# A nanobody against a Chitinophaga FHA domain protein

## The starting design

The starting design is a 116-residue nanobody (VHH) modelled against an FHA domain-containing protein from Chitinophaga, whose sequence here may cover just one domain. Nothing has been tested at the bench: structures and changes in binding all come from computation.

Target: MEKIATPIGIRLTNKVTNRYFELKFFNAAHFGREKMGKSIFNDNSISRNHCMIKLIKDDYWVVDVGSTYGTFVEVDGEDIACTSLVQLQNGGTLKLATIPFLVEYIY

Starting nanobody: EVQLVESGGGLVQAGGSLRLSCAASGSILSLYLVGWYRQAPGKQRVVVASIMPTGETSYSNSVKGRFTISRDNAKNTVYLQMNSLKPEDTAVYYCWLKRGADGDYWGQGTQVTVSS

Predicted complex (target, then binder):
């Protein structure tokens, strides 16, 4: 069985503007306008504390933390609301409000 | 406190159309993110379409170009126009409203069945 590395953070790239935000963190971190800055979002639709991303084993999971306009993950062409923990695929798409981000694990 | 009532579901042949309606108690649909979820048998509930207070819309890839969400603020109602229906669209459709930290609100659901 091939060993899978444990990621040390996440890069989120705005798929519309190609601007990105990286964060290296231990176990869990909140993501939103406060941490990521306005320049990555296009507008104020993203809450200051929008979602929490948590490492479980070797994968990241996301849950919405009371955002105004919601947190969603695209899986197989469908959008799943992150009203409870939802897995973030490396190379997948996370939507904060209507804004799509490419998700990349940092190793 | 928040009540959402869906209507317009039913049985339709593939290629057909349906229009779903969601009426809300009070004048709240213009203030919040509103949308539609669906849940097929044995599947997880997924977002189909949403509309922001400012009018921006979002669609899942599976329905883009076939479904249209719209809102009539005067009637406190949101609509989902479903065209070119496929058997894969068979599901219970739920109206949904996100009220930030106050949580999410769901309707009772309306069944849509698309026969081949």
């Amino acid at each position: 069985m091939e060993k899978i590395a444990t990621p040390i953070g996440i890069r989120l790239t705005n798929k519309v503007t190609n601007r990105y935000f990286e964060l290296k963190f231990f176990n869990a971190a909140h993501f939103g306008r406060e941490k990521m800055g306005k320049s990555i979002f296009n507008d104020n639709s993203i809450s200051r504390n929008h979602c929490m991303i948590k490492l479980i084993k070797d994968d990241y999971w996301v849950v919405d933390v009371g955002s105004t306009y919601g947190t969603f993950v695209e899986v197989d062409g469908e959008d799943i609301a992150c009203t409870s923990l939802v897995q973030l695929q490396n190379g997948g798409t996370l939507k904060l409000a209507t804004i799509p981000f490419l998700v990349e694990y940092i190793y | 406190e928040v009540q959402l009532v869906e209507s317009g579901g039913g049985l339709v042949q593939a290629g057909g159309s349906l229009r779903l309606s969601c009426a809300a108690s009070g004048s709240i649909l213009s203030l919040y993110l509103v949308g539609w979820y669906r849940q097929a048998p044995g599947k997880q509930r997924v977002v189909v379409a949403s509309i922001m207070p400012t009018g921006e819309t979002s669609y899942s890839n599976s329905v883009k170009g076939r479904f249209t969400i719209s809102r009539d603020n005067a009637k406190n109602t949101v609509y989902l126009q479903m065209n070119s229906l496929k058997p894969e669209d068979t599901a219970v459709y739920y109206c949904w409203l996100k009220r930030g930290a106050d949580g999410d609100y769901w309707g009772q659901g309306t069944q849509v069945t698309v026969s081949s």

Residues are numbered sequentially along each chain, not by an antibody scheme.

The nanobody uses its framework as well as its CDRs. Binder L33, M52, P53 and K98 gather around target Y69, and K98 also forms a salt bridge with target D64. Binder M52 and S58 rest against target T98, while V47 and W96 cover target F72. Along the framework, R38 pairs with target E78, and V47, N61 and S62 make backbone hydrogen bonds to target D79 and G77.

Each variant is built on the current lead, the best design up to that point, and compared with it.

## CDR2 beside target T98

E56S improves the modelled interface. Binder E56 has no steady contact with the target, whereas the serine just reaches target T98. Nearby, binder S58 and the backbone of Y59 gain hydrogen bonds to target K95, which suggests that a smaller, neutral residue lets CDR2 settle closer. This variant becomes the current lead.

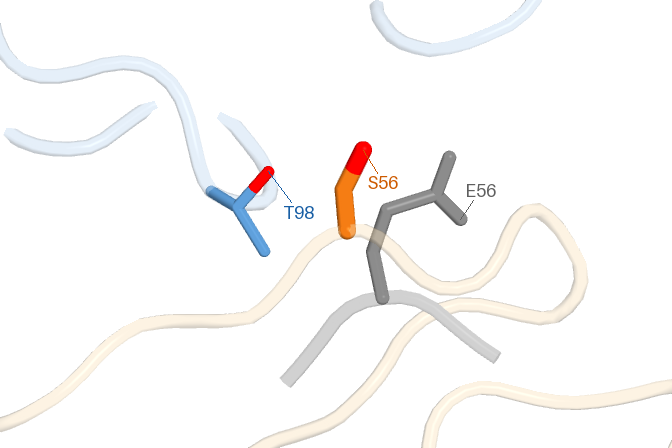
E56S near target T98, with the old side chain in gray, the new one in orange and target residues in blue. Throughout, dashed lines are the polar contacts of just the one model drawn; a bond that most other predictions lack is treated as absent in the text.

S58K makes predicted binding much weaker. The serine hydrogen-bonds to target K95 and lies against T98, but with lysine there is no reliable model of the complex. A long, positive side chain probably lacks room here and may be repelled by K95.

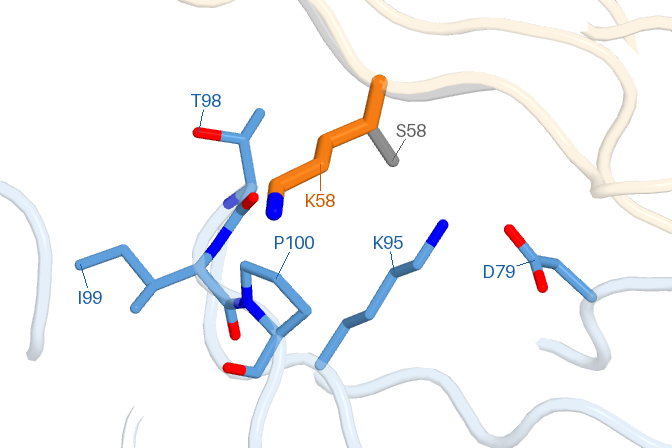
S58K, overlaid on the earlier design's pose, with target D79, K95, T98, I99 and P100.

With S58N, predicted binding is reduced. Asparagine keeps the contact with target T98 but not the hydrogen bond to K95. Binder Y59 also loses its bond to K95, S62 its backbone bond to target G77, and M52 its contact with target S45. Even a modestly larger polar residue seems to unsettle this stretch, so S58 stays.

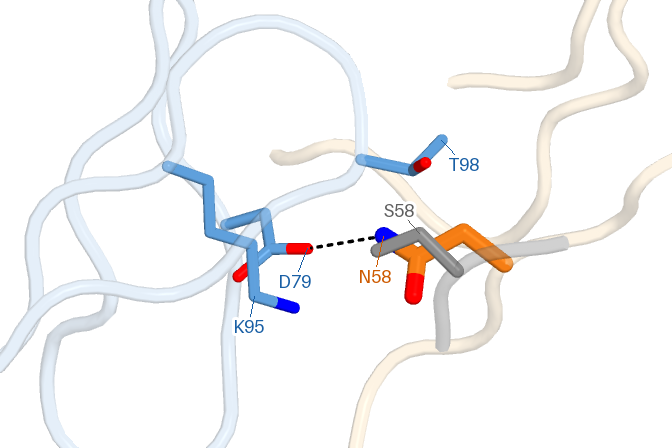
S58N with target D79, K95 and T98.

## Target Y69 and F72

The combination of L33F, Y59D, K98I and D104E is strongly disfavored by the calculation. In the current lead, binder L33 touches target Y69 and F72, the Y59 backbone bonds to target K95, K98 lies along target T68, Y69 and G70, and D104 has no steady partner. The variant has no dependable pose. Changing two neighbors of Y69 could be responsible, but the effects cannot be separated.

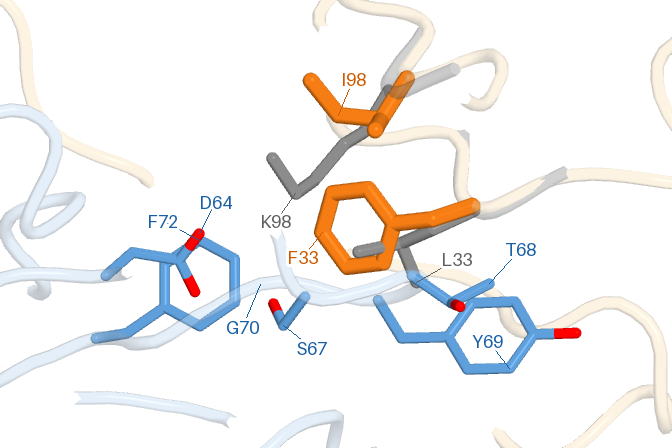
K98I and L33F, overlaid on the earlier design's pose, with target D64, S67, T68, Y69, G70 and F72.

L33W causes the modelled interface to deteriorate sharply. Leucine fits against the rings of target Y69 and F72, while the tryptophan variant cannot be placed with confidence. The site is hydrophobic, but it is probably too small for an indole ring.

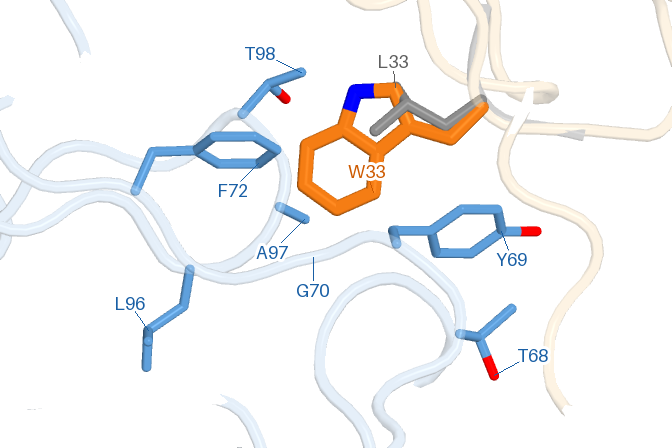
L33W, overlaid on the earlier design's pose, with target T68, Y69, G70, F72, L96, A97 and T98.

## CDR1 and the CDR2 hairpin

Predicted binding is much weaker with S50G. Binder S50 only grazes target T98, yet the glycine variant has no convincing bound arrangement. So light a contact does not explain the loss. Glycine may instead loosen the strand leading into CDR2.

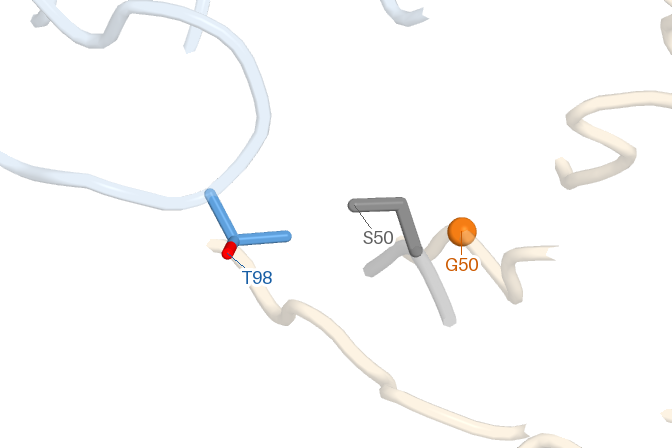
S50G near target T98.

L31D makes predicted binding stronger. The leucine only brushes target Y69, whereas D31 forms a backbone hydrogen bond to it. Binder G100 in CDR3 also gains a backbone bond to target T68. Aspartate may suit a largely exposed position better and allow a small shift of the loops. L31D joins E56S in the current lead.

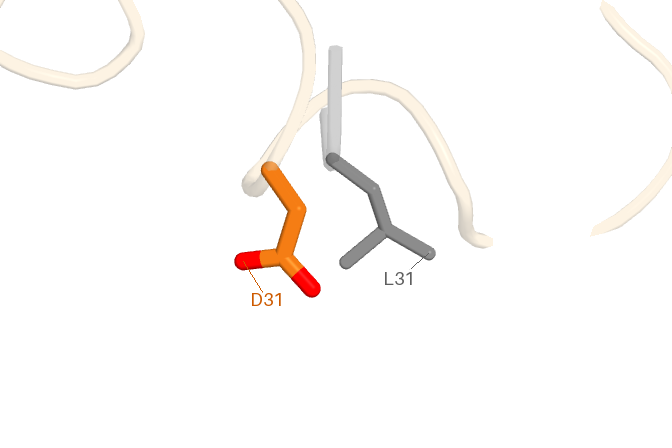
L31D, with no target residue close enough to be drawn.

S50G, now on the lead carrying D31, is strongly disfavored by the calculation. This time there is a pose, in which the faint contact with target T98 is gone. Binder L33 leaves target F72, V46 leaves I80, and M52 leaves S45. In exchange, binder Y37 meets target A81 and K98 forms a salt bridge with D64. These scattered changes suggest that the side chain at 50 helps set how the whole nanobody sits.

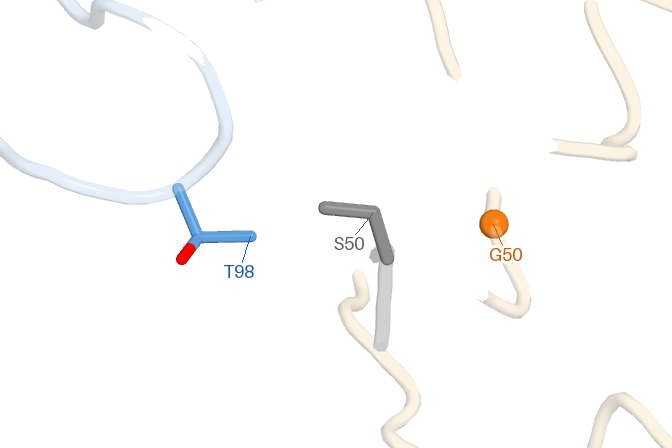
S50G in the D31 background, near target T98.

The modelled interface deteriorates markedly with S56L. In the current lead, binder S56 hydrogen-bonds to target T98, but leucine cannot do so and makes only glancing contact. The backbone bond from binder G100 to target T68 disappears, as does the contact of V46 with target I80. Since serine outperforms both glutamate and leucine, the position appears to want something small.

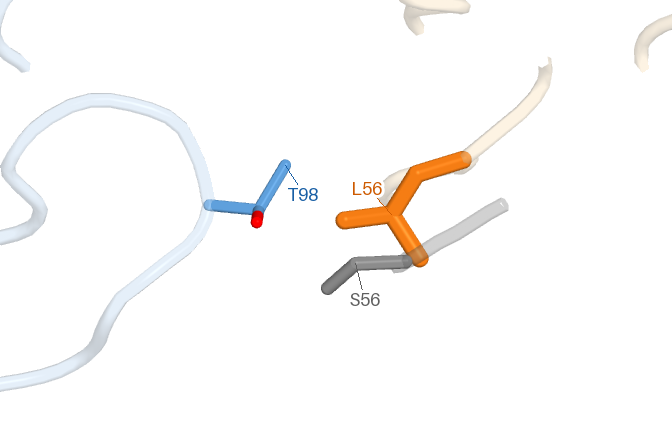
S56L near target T98.

Together, L29I, M52I, T54D and Y59E improve predicted binding. Binder position 29 has no steady target contact before or after. I52 keeps the methionine's contacts with target Y69 and T98 but gives up S45. D54, replacing a threonine with no regular partner, sits near the like charge of target D43, and E59 retains the backbone bond to target K95.

Elsewhere, binder N61 closes against target E74, and S56 trades its hydrogen bond to T98 for simple contact. The L33 contact with target F72 and the G100 bond to target T68 are lost. These changes do not clearly explain the gain, and no single substitution can be credited. All four enter the current lead.

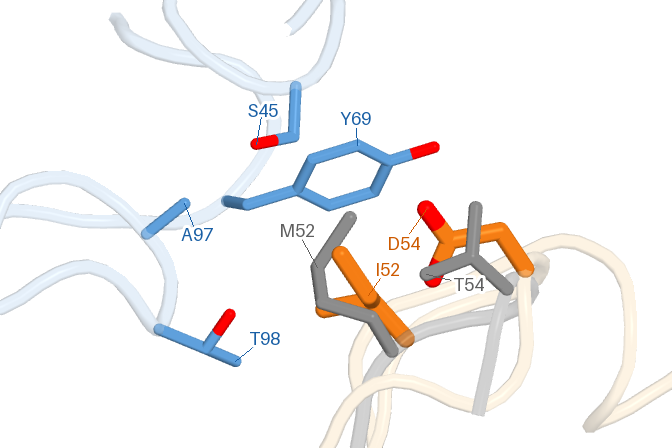
M52I and T54D with target S45, Y69, A97 and T98.

S50H leaves predicted binding essentially unchanged. Where serine hardly reaches target T98, histidine lies against F72 and hydrogen-bonds to the backbone of A97. There is evidently room for a ring, though the cost of burying a polar group may offset the new contacts. The current lead keeps S50.

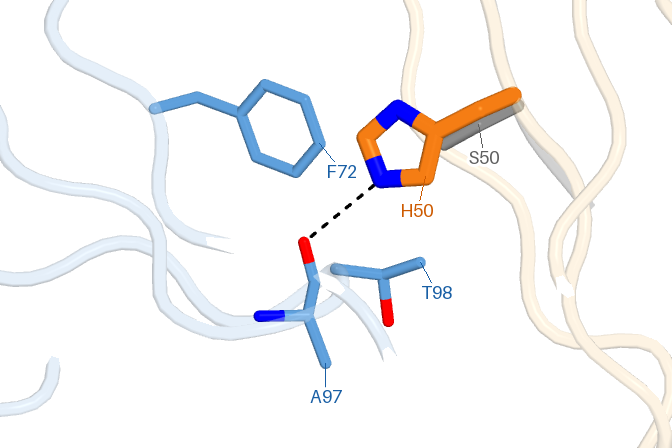
S50H with target F72, A97 and T98.

## The side chains around target Y69

K98L greatly reduces predicted binding. The lysine runs along target T68, Y69 and G70, and with leucine no trustworthy pose emerges. A shorter, branched side chain probably cannot follow this loop in the same way. The charge may also matter, although the salt bridge to target D64 is not a steady feature of the current lead.

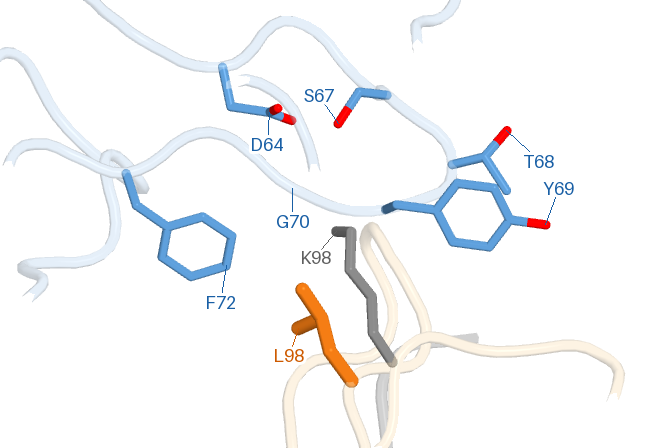
K98L with target D64, S67, T68, Y69, G70 and F72.

With L33E, predicted binding is far weaker. Leucine gives target Y69 a nonpolar surface to rest on, while the glutamate variant has no well-defined placement. Burying a carboxylate beside this ring is likely to be costly.

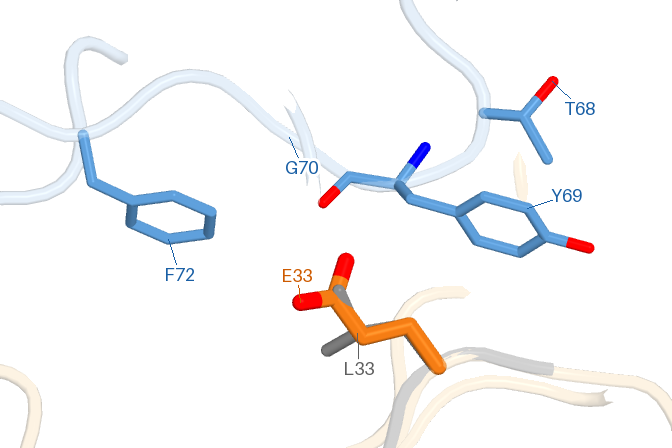
L33E, overlaid on the earlier design's pose, with target T68, Y69, G70 and F72.

P53F is disfavored by the calculation. Phenylalanine keeps the proline's contact with target Y69 and adds S45. Binder L33 regains target F72, and D54 is no longer close to target D43. These changes look helpful and do not account for the result. Proline may matter for holding the CDR2 turn in shape, and it stays.

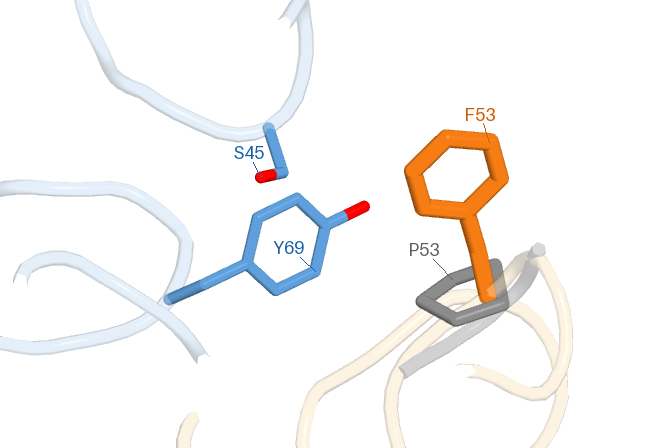
P53F with target S45 and Y69.

## The edge at target K95

Predicted binding is about the same with E59K. Both glutamate and lysine bond to target K95 through the binder backbone. Reversing the charge has so little effect that E59 is unlikely to contribute much by attracting K95.

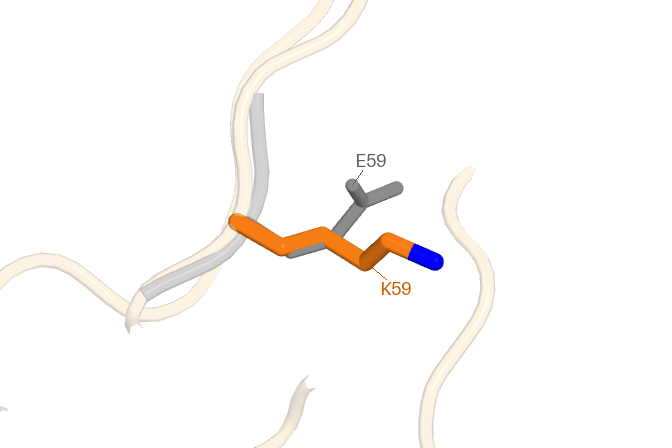
E59K, with no target residue close enough to be drawn.

E59F makes no appreciable difference to the modelled interface. The backbone bond to target K95 persists. Binder G100 regains its bond to target T68, while K98 loses contact with T68 and N61 no longer presses against target E74. The side chain at 59 appears to matter little, and E59 is retained.

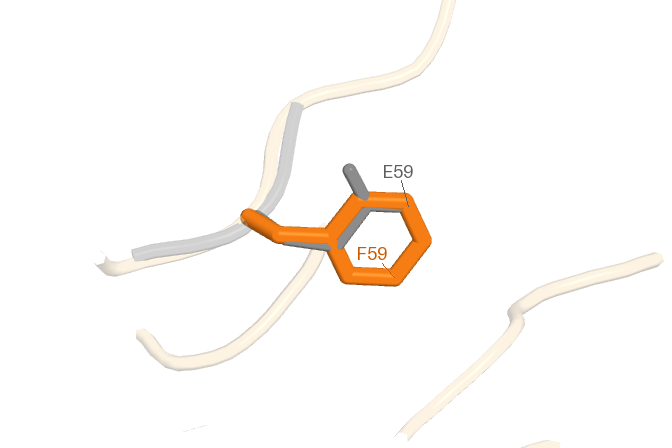
E59F, with no target residue close enough to be drawn.

## Across the CDR face

Combining Y32T, S50I, I52V and S56E makes predicted binding much weaker. In the current lead, binder Y32 and S50 lightly touch target Y69 and T98 respectively, I52 spans both, and S56 rests on T98. The variant gives no reliable pose. Restoring E56 reverses an earlier gain, but any of the other substitutions could contribute.

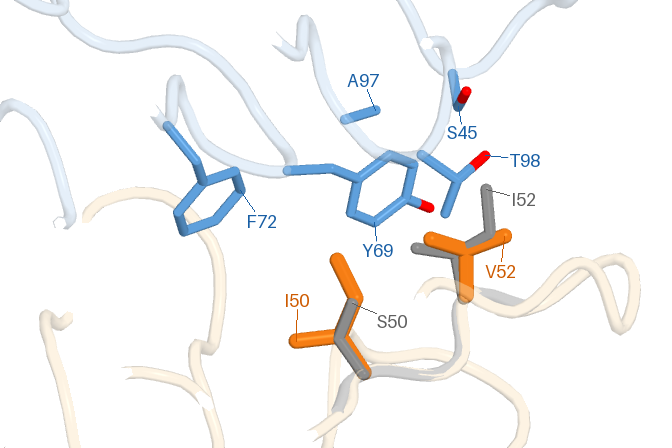
I52V and S50I with target S45, Y69, F72, A97 and T98.

With S50G, S58G, W96L and K98R together, the modelled interface deteriorates severely. These replace the light touch of binder S50 on target T98, the S58 contacts with K95 and T98, the W96 ring against F72, and the K98 side chain along T68 to G70. The resulting complex cannot be modelled with confidence. S50G is damaging by itself, so this variant says little about the other three.

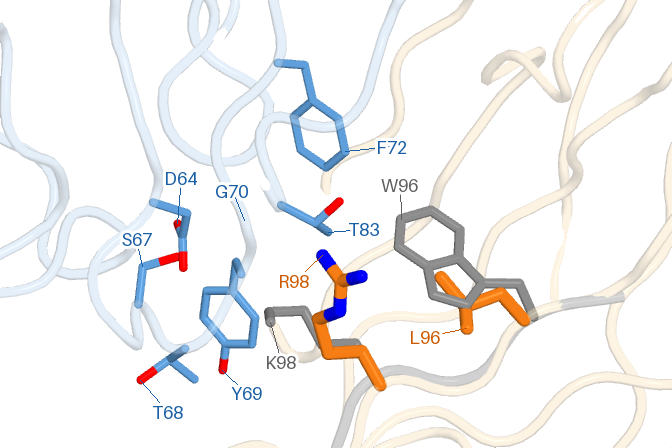
K98R and W96L, overlaid on the earlier design's pose, with target D64, S67, T68, Y69, G70, F72 and T83.

## The resulting design

The best design overall carries L29I, L31D, M52I, T54D, E56S and Y59E. Its predicted binding is much stronger than that of the starting design, and its interface is modelled with confidence.

Final nanobody: EVQLVESGGGLVQAGGSLRLSCAASGSIISDYLVGWYRQAPGKQRVVVASIIPDGSTSESNSVKGRFTISRDNAKNTVYLQMNSLKPEDTAVYYCWLKRGADGDYWGQGTQVTVSS

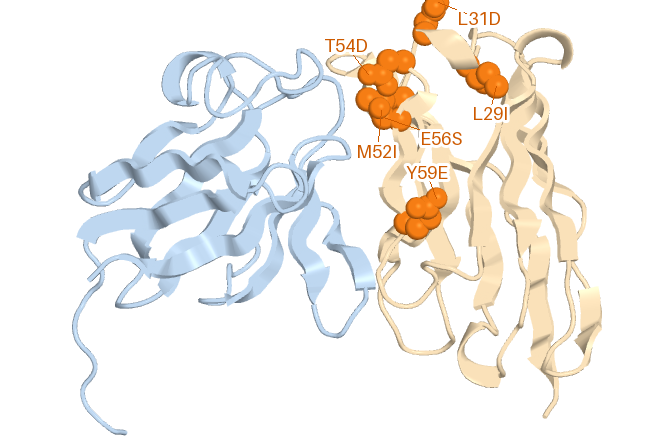
The final complex, with the target in pale blue, the binder in pale orange and side chains that differ from the start as orange spheres.

## What the target wants

Around target Y69, the predictions favor a close-fitting set of binder side chains: leucine at 33, proline at 53, lysine at 98, and isoleucine or methionine at 52. Tryptophan or glutamate at 33, phenylalanine at 53 and leucine at 98 are all disfavored. Aspartate is preferred to leucine at the peripheral position 31.

Beside target K95 and T98, the calculations favor small polar residues, with serine at binder 56 and 58 ahead of every larger replacement tried. Position 50 accepts serine or histidine but not glycine. Position 59 binds through its backbone and tolerates acidic, basic and aromatic side chains.

The rest of the modelled interface depends on binder V47 and W96 covering target F72, and on R38, Q44, V46, S60, N61 and S62 lining the stretch from target E74 to I80. None of these is varied alone, so their preferences remain open. Overall, the predictions favor preserving this fit over adding bulk, since extra contacts do not reliably strengthen predicted binding.